The binder covered a stretch of β-sheet, with its bordering loops and helices, on an ASCH domain-containing protein from Sphingomonadales. This surface mixes small and hydrophobic residues with aromatic rings and several acidic side chains.

Target sequence: MKIPENLLPKELLSRATLRGKEYAWPLEDIPKVITAARDCNLASVGGQLQFRFPEGGTCECYWIEVDTHKSVSSDVSWAERVALTSETALADFQELQSKWDFISEGRSAFGEEFKKWEVAGGDPSEAMCFVWYVAAQAEAA

Starting minibinder, 91 residues: SKLSKKLIEEIRDSVEKFREKVYEEQQKRKEKKGEPFTPKNPIVLTDEMREELRQEMLEVIRRVDPDSPGAESIVERIGGFSFVSYLRFLQ

Predicted starting complex, target first:
Amino acid sequence: MKIPENLLPKELLSRATLRGKEYAWPLEDIPKVITAARDCNLASVGGQLQFRFPEGGTCECYWIEVDTHKSVSSDVSWAERVALTSETALADFQELQSKWDFISEGRSAFGEEFKKWEVAGGDPSEAMCFVWYVAAQAEAA
Amino acid sequence: SKLSKKLIEEIRDSVEKFREKVYEEQQKRKEKKGEPFTPKNPIVLTDEMREELRQEMLEVIRRVDPDSPGAESIVERIGGFSFVSYLRFLQ
């Protein structure tokens, strides 16, 4: 199965965790993921905050998300859609970071999971990541 | 390949219904343990749940448009509920 995230640079992919077919990165990498997608002629769709604990499930903070579909118009070229979604994604991701304390939100919503990980000696900030979806031109035709 | 709007909508609706079902089940387990109510709709997604969701999406494809090219590739991408944003982007 091919997914367009696999078109991203291998160095960047190596920094992600993969659950199912869903890549997620440390927060510090998300701006690089967005610009790399643009440079690969891929639109940035968006994603969400997650905590991916070893041996456990994925804690999905779906209320902390980027979703660029409203900034996309079928009336413009693919190159313009790539540029617009990249620009919107960067701005919206920055706004999310200013609006939310991600660790506090995760602890509030997933306290039991955080405690189990901390009791085991883990640092919840190391489980923190952001999912990112991109789209290739062929998919959006 | 291009998916029909109807198929995309049915897949999206099924993902959202699955999320609500999982939320209700996890809230009921917390109530039985005497744990506090969580006002946000937090979900802990497991690999078993991902597989169940994938199977439900394949059933939607079979029901709505069994010969749709590329539909199986779309459901293979399901890894979590962010997938709804991807489906919106395709519309």

All structures and effects were computed, not measured by experiment. Each mutant was compared with the template, the best design up to that point, and its edits were carried forward only if it became the new template.

## Mutant 1

The binder edits were phenylalanine 81 to isoleucine and phenylalanine 83 to tyrosine. In the fourth helix, Phe81 hydrogen-bonded through its backbone to target Glu60, and Phe83 lay against target Tyr133. The mutant was predicted to bind worse. Both contacts survived, but binder Phe89 lost target Val72 and Trp78, suggesting that the helix had shifted.

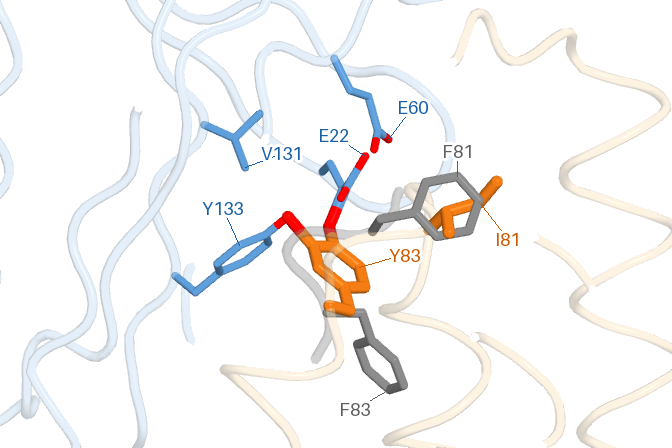
Phenylalanine 81 to isoleucine and phenylalanine 83 to tyrosine near target Glu60 and Tyr133, with old side chains gray, new ones orange and target residues blue. Each close-up shows one of several predicted models, with close polar atoms joined by dashes; some don't hold up in repeat predictions, and the text doesn't count them.

## Mutant 2

Binder arginine 50 to lysine came with tyrosine 86 to histidine. Arg50, in the second helix, hydrogen-bonded to target Thr58, while Tyr86 touched target Val45 and bonded to Glu139. Predicted binding was essentially unchanged. Lysine kept the Thr58 bond, and histidine reached the backbone of target Val66, perhaps compensating for the loss of Glu139.

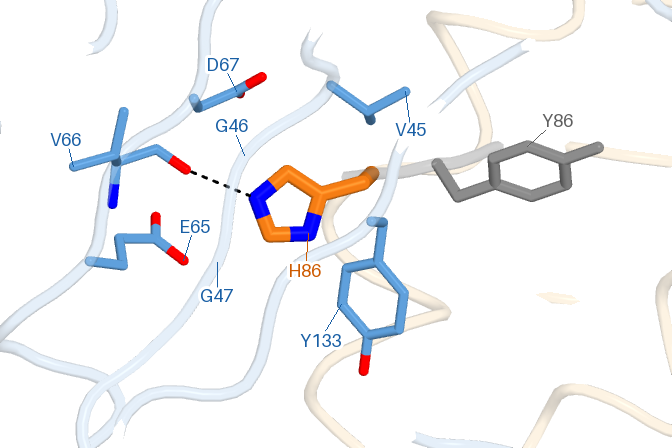
Tyrosine 86 to histidine near target Val45, Val66 and Asp67.

## Mutant 3

This mutant changed binder arginine 19 to glutamine and glycine 79 to asparagine. Arg19 grazed target Tyr62, and Gly79 sat in a loop beside target Glu22. The predicted effect was negative. Gln19 made no lasting contact. Asn79 bonded to target Arg19 and Glu22, but binder Gly80 lost its own Glu22 bond, so the larger residue may have distorted the loop.

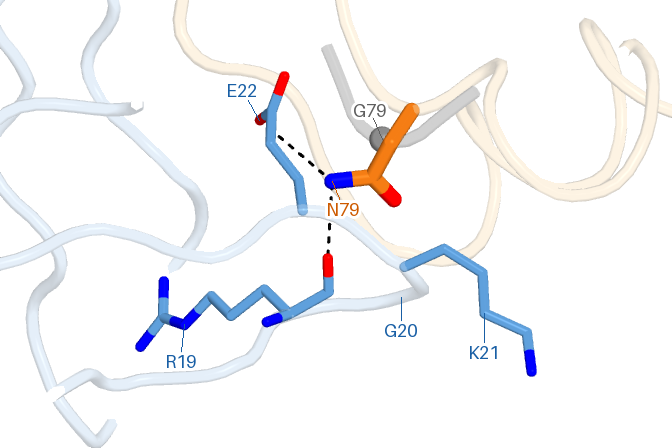
Glycine 79 to asparagine beside target Arg19 and Glu22.

## Mutant 4

Serine 82 to valine and serine 85 to glutamate altered the binder's fourth helix. Ser82 hydrogen-bonded to target Gln48 and touched Tyr133, and Ser85 bonded to target Asp67. The pair was predicted to bind worse. Valine only rested against Gln48, and glutamate hardly reached the target. Losing both hydroxyls and placing an acid near Asp67 were plausible costs.

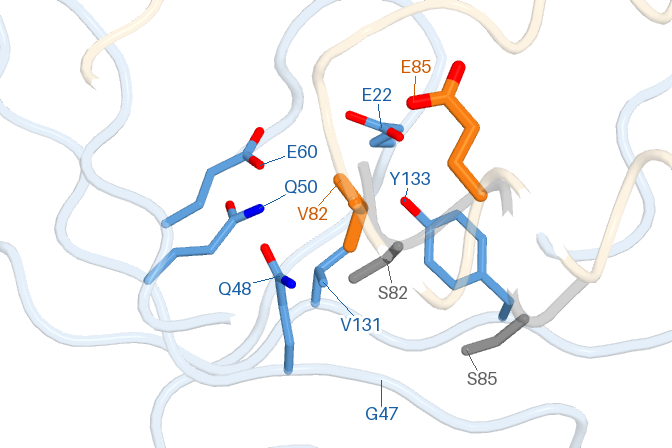
Serine 82 to valine and serine 85 to glutamate near target Gln48 and Tyr133.

## Mutant 5

Binder glycine 80 to asparagine accompanied phenylalanine 89 to serine. Gly80 bonded through its backbone to target Glu22, and Phe89 lay among target Ala43, Val45, Val72, Trp78 and Ala135. The predicted effect was strongly negative. No reliable bound arrangement emerged, leaving no contacts to interpret. Loop strain or the loss of a hydrophobic anchor could each have been responsible.

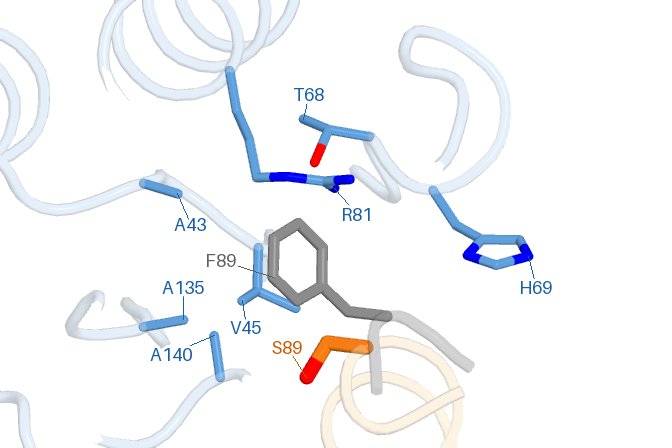
Phenylalanine 89 to serine near target Ala43, Val45 and Ala135.

## Mutant 6

The binder edits were serine 85 to isoleucine and arginine 88 to asparagine. Both old residues engaged target Asp67, the serine by a hydrogen bond and the arginine by a salt bridge; Arg88 also touched target His69. This mutant was predicted to bind far better and became the template. Ile85 spread across target Gly46, Gly47, Glu65, Asp67 and Tyr133, while Asn88 kept His69. Glycines leave room on a strand's surface, and covering it probably outweighed the lost polar bonds, although neither edit was tested alone.

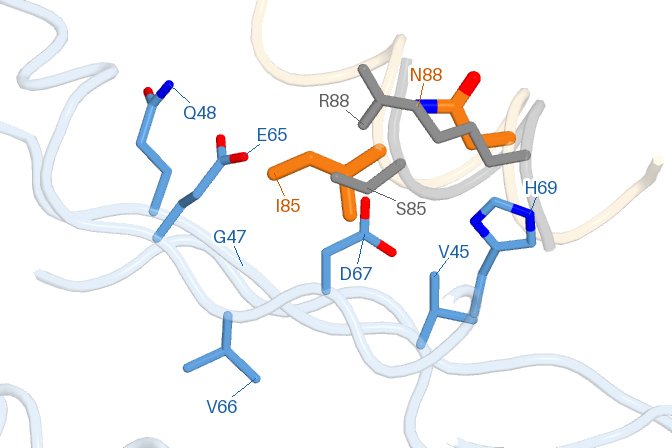
Serine 85 to isoleucine and arginine 88 to asparagine near target Gly47, Asp67 and His69.

## Mutant 7

Binder glycine 80 to aspartate was paired with phenylalanine 83 to lysine. Gly80 skimmed target Glu22 and Glu60, and the Phe83 backbone bonded to target Tyr133. The result was predicted to bind much worse. Lys83 formed a salt bridge with Glu22, but Asp80 pressed against the same acid. Repulsion and the loss of glycine's flexibility may both have contributed.

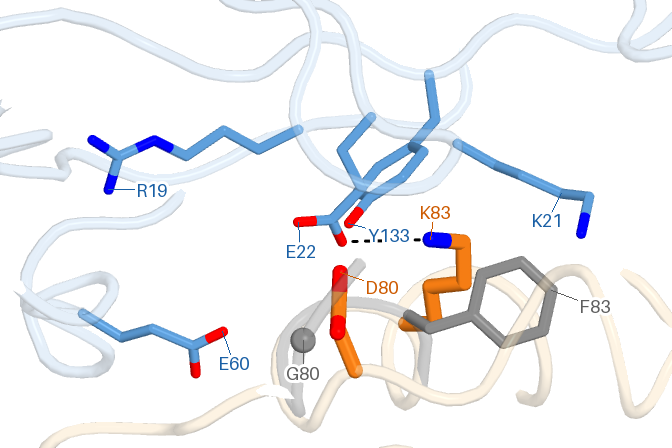
Glycine 80 to aspartate and phenylalanine 83 to lysine near target Glu22 and Tyr133.

## Mutant 8

Next came binder lysine 40 to leucine and isoleucine 85 to leucine. Lys40, in a loop, contacted target Tyr62 and Trp63 and paired with Glu105; Ile85 covered the patch around target Gly47. The predicted effect was markedly negative. Leu40 retained only Trp63, and Leu85 only Gly47 and Asp67. Leucine's different branching may have fitted less well, but the losses at position 40 could also have mattered.

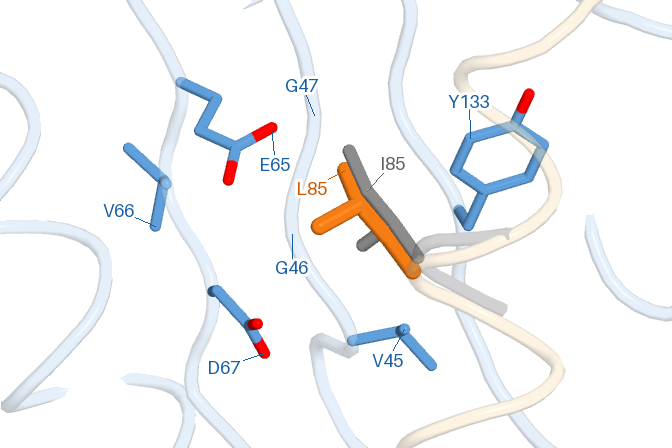
Isoleucine 85 to leucine near target Gly46, Gly47 and Asp67.

## Mutant 9

Glutamate 76 to alanine and arginine 77 to valine changed the binder's third helix. Glu76 formed a salt bridge with target Lys21, while Arg77 touched target Pro4 and Lys21 and paired with Glu139. The mutant was predicted to bind far worse. Val77 touched target Ile3 and kept a backbone bond to Lys21, but both salt bridges disappeared, a likely cost.

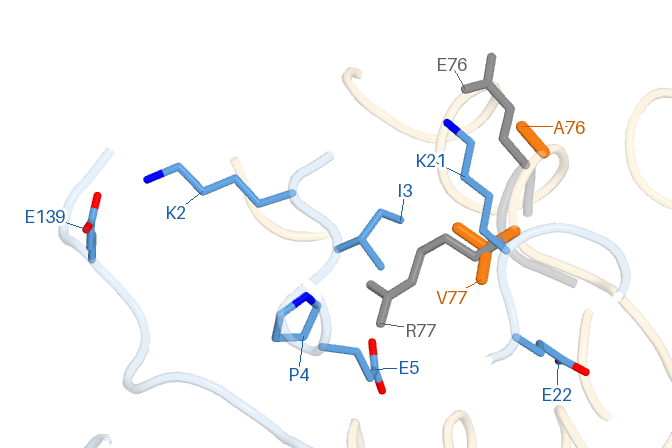
Glutamate 76 to alanine and arginine 77 to valine near target Lys21 and Glu139.

## Mutant 10

Binder glutamate 35 to aspartate came with arginine 77 to glutamine. Glu35 sat near the like-charged target Glu112, and Arg77 spanned target Pro4, Lys21 and Glu139. Again the predicted effect was strongly negative. Asp35 had no stable contact, and Gln77 touched only target Ile3. Polarity alone apparently could not replace arginine's reach and charge.

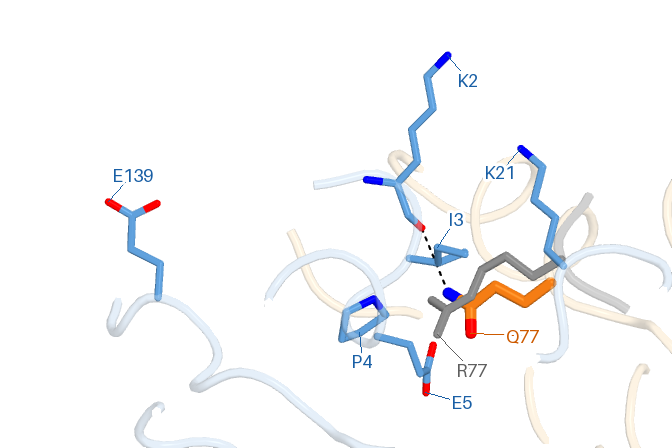
Arginine 77 to glutamine near target Ile3, Lys21 and Glu139.

## Mutant 11

The binder received asparagine 88 to tyrosine and phenylalanine 89 to aspartate. Both old residues touched target His69, and Phe89 also reached target Ala43, Val45, Arg81, Thr85, Ala135 and Ala140. This pair was predicted to bind much worse. Tyr88 kept His69, but Asp89 retained only Val45. A short, charged side chain probably suited this largely nonpolar pocket poorly.

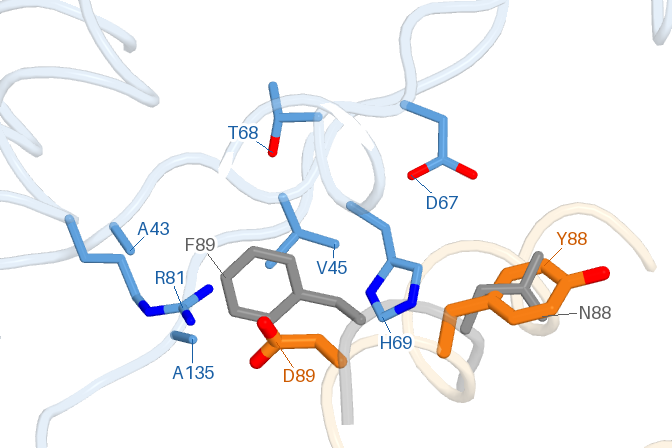
Asparagine 88 to tyrosine and phenylalanine 89 to aspartate near target Val45 and His69.

## Mutant 12

The binder edits were arginine 77 to leucine and glycine 79 to glutamine. Arg77 contacted target Pro4, Lys21 and Glu139, and the Gly79 backbone bonded to target Glu22. The predicted effect was large and negative. Leu77 touched target Met1 and Lys21, and Gln79 lay along target Gly20 to Glu22. This packing seemingly did not repay the lost salt bridge and backbone bonds.

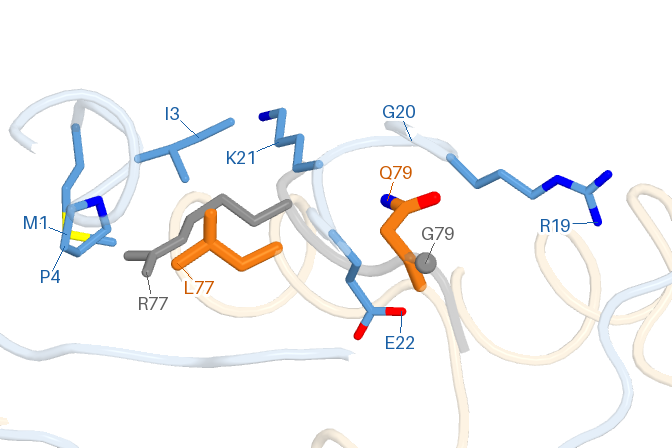
Arginine 77 to leucine and glycine 79 to glutamine near target Met1, Lys21 and Glu22.

## Mutant 13

Proline 42 to valine and isoleucine 43 to leucine altered a binder loop. Pro42 rested on target Ala109 and Phe110, while Ile43 only brushed the strand around target Glu60. The predicted effect was neutral, and the template stayed. Both replacements reproduced the old contacts, suggesting that similar nonpolar residues could serve here.

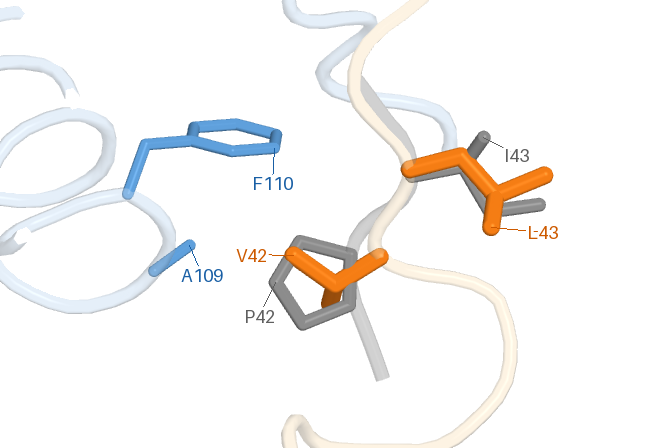
Proline 42 to valine and isoleucine 43 to leucine near target Ala109 and Phe110.

## Mutant 14

Binder isoleucine 43 to valine was combined with tyrosine 86 to glutamine. Ile43 had only glancing contacts, while Tyr86 touched target Tyr133 and hydrogen-bonded to Glu139. The mutant was predicted to bind better and became the template. Val43 stayed peripheral, and Gln86 kept only Tyr133. Elsewhere, binder Ile85 gained target Val45 and binder Asn88 bonded to target Asp67, while binder Arg77 lost Glu139. The helix may have settled differently, but the contacts did not clearly explain the gain.

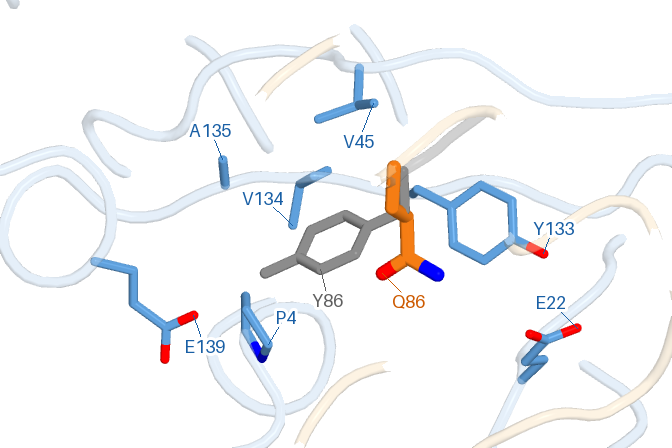
Tyrosine 86 to glutamine near target Tyr133 and Glu139.

## Mutant 15

This mutant changed binder valine 44 to alanine and phenylalanine 89 to isoleucine. Val44 sat among target Gly57, Cys59, Phe110 and Glu113, and Phe89 among target Ala43, Val45, His69, Arg81 and Ala135. It was predicted to bind far worse. Ala44 kept only Glu113, and Ile89 only Val45 and Ala135. The smaller side chains probably left both sites underfilled.

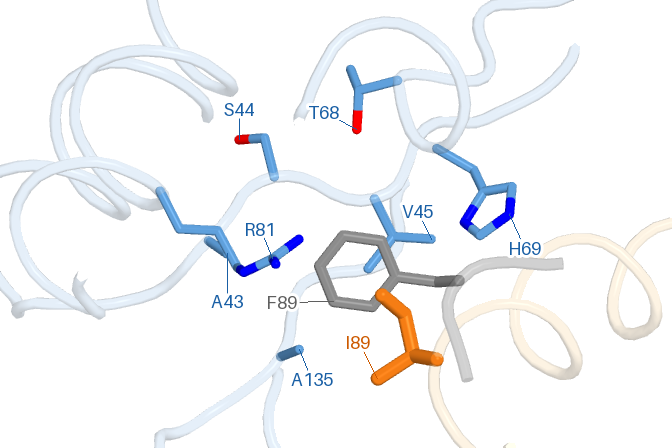
Phenylalanine 89 to isoleucine near target Val45, His69 and Ala135.

## Mutant 16

Binder phenylalanine 83 to glutamate accompanied glutamine 86 to histidine. Both old residues met target Tyr133, Phe83 through a backbone hydrogen bond. The predicted effect was sharply negative. His86 kept its contact, whereas Glu83 made no persistent one. Since histidine had been tolerated in mutant 2, the new acid near target Glu22 was the likelier cause.

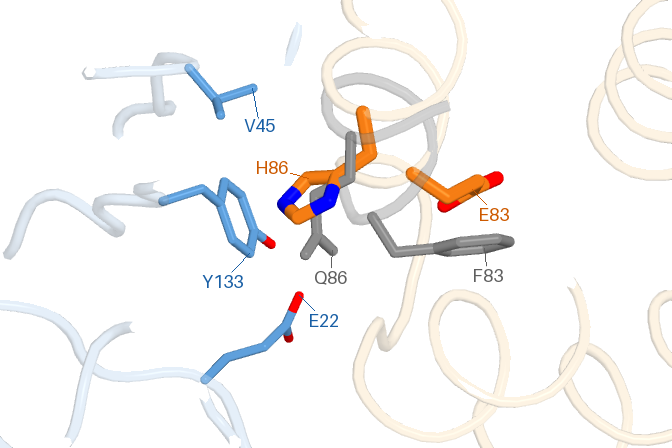
Phenylalanine 83 to glutamate and glutamine 86 to histidine near target Glu22 and Tyr133.

## Mutant 17

The binder edits were threonine 46 to histidine and phenylalanine 89 to tyrosine. Thr46, in a loop, grazed target Gly56, and Phe89 occupied the pocket around target Val45. The mutant was predicted to bind worse. His46 remained marginal, while Tyr89 kept target Val45, His69 and Ala135 but lost Ala43 and Arg81. The added hydroxyl may have displaced the ring.

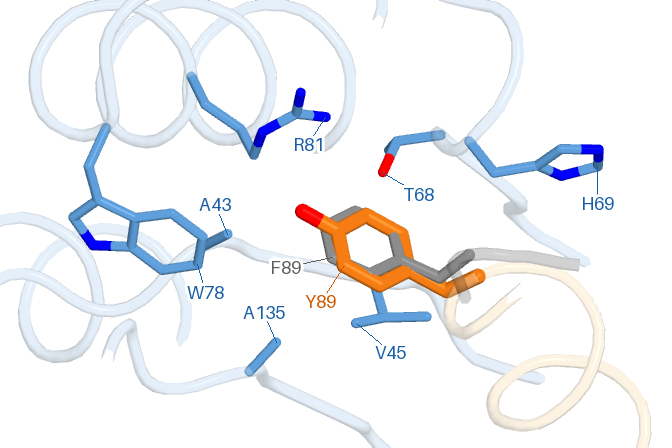
Phenylalanine 89 to tyrosine near target Val45, His69 and Ala135.

## Mutant 18

Binder valine 43 to leucine came with glycine 80 to arginine. Val43 lightly touched target Thr58, Glu60 and Phe110, and the Gly80 backbone bonded to target Glu22. The predicted effect was strongly negative. The complex could not be modelled with confidence. Leu43 had been tolerated in mutant 13, whereas neutral, acidic and basic replacements of Gly80 all accompanied large losses, suggesting a need for glycine's small size or flexibility.

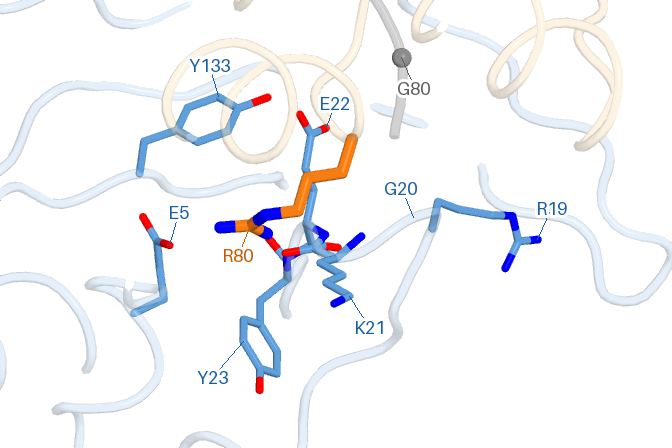
Glycine 80 to arginine, laid onto the template's pose, near target Lys21 and Glu22.

## The final design

Mutant 14 was the best overall and was predicted to bind far better than the start. It carried isoleucine 43 to valine, serine 85 to isoleucine, tyrosine 86 to glutamine and arginine 88 to asparagine.

Final sequence: SKLSKKLIEEIRDSVEKFREKVYEEQQKRKEKKGEPFTPKNPVVLTDEMREELRQEMLEVIRRVDPDSPGAESIVERIGGFSFVIQLNFLQ

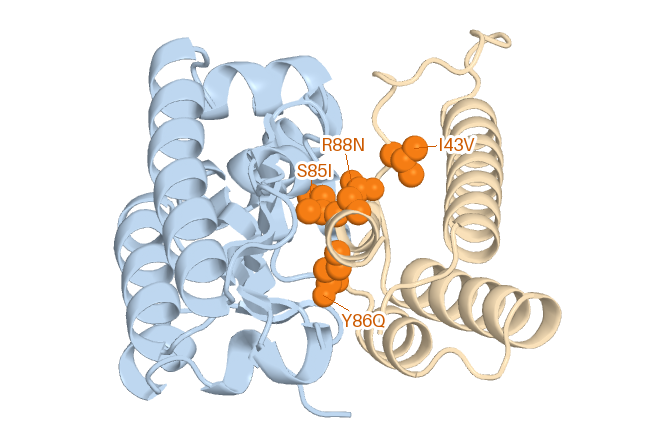
The final complex, with the target pale blue, the binder pale orange and side chains that differ from the start as orange spheres.

## What the target wanted

Edits came in pairs, so single-position preferences were inferred. The predictions favored a binder whose fourth helix fitted closely against the sheet: isoleucine at 85 over target Gly46 and Gly47, phenylalanine at 89 beside target Ala43, Val45 and Ala135, and serine at 82 hydrogen-bonding near target Gln50 and Tyr133. Neutral polar residues suited binder positions 86 and 88.

Before that helix, the predictions favored arginine at 77, within reach of target Glu5 or Glu139, and glycines at 79 and 80 offering their backbones to target Glu22. Binder Val44 supplied a further hydrophobic contact at target Cys59 and Phe110, while positions 42 and 43 accepted similar nonpolar residues.

The changes to avoid, by these predictions, were any side chain at binder position 80, an uncharged residue at 77, a charge at 83, an acid at 85, and smaller or more polar residues at 89.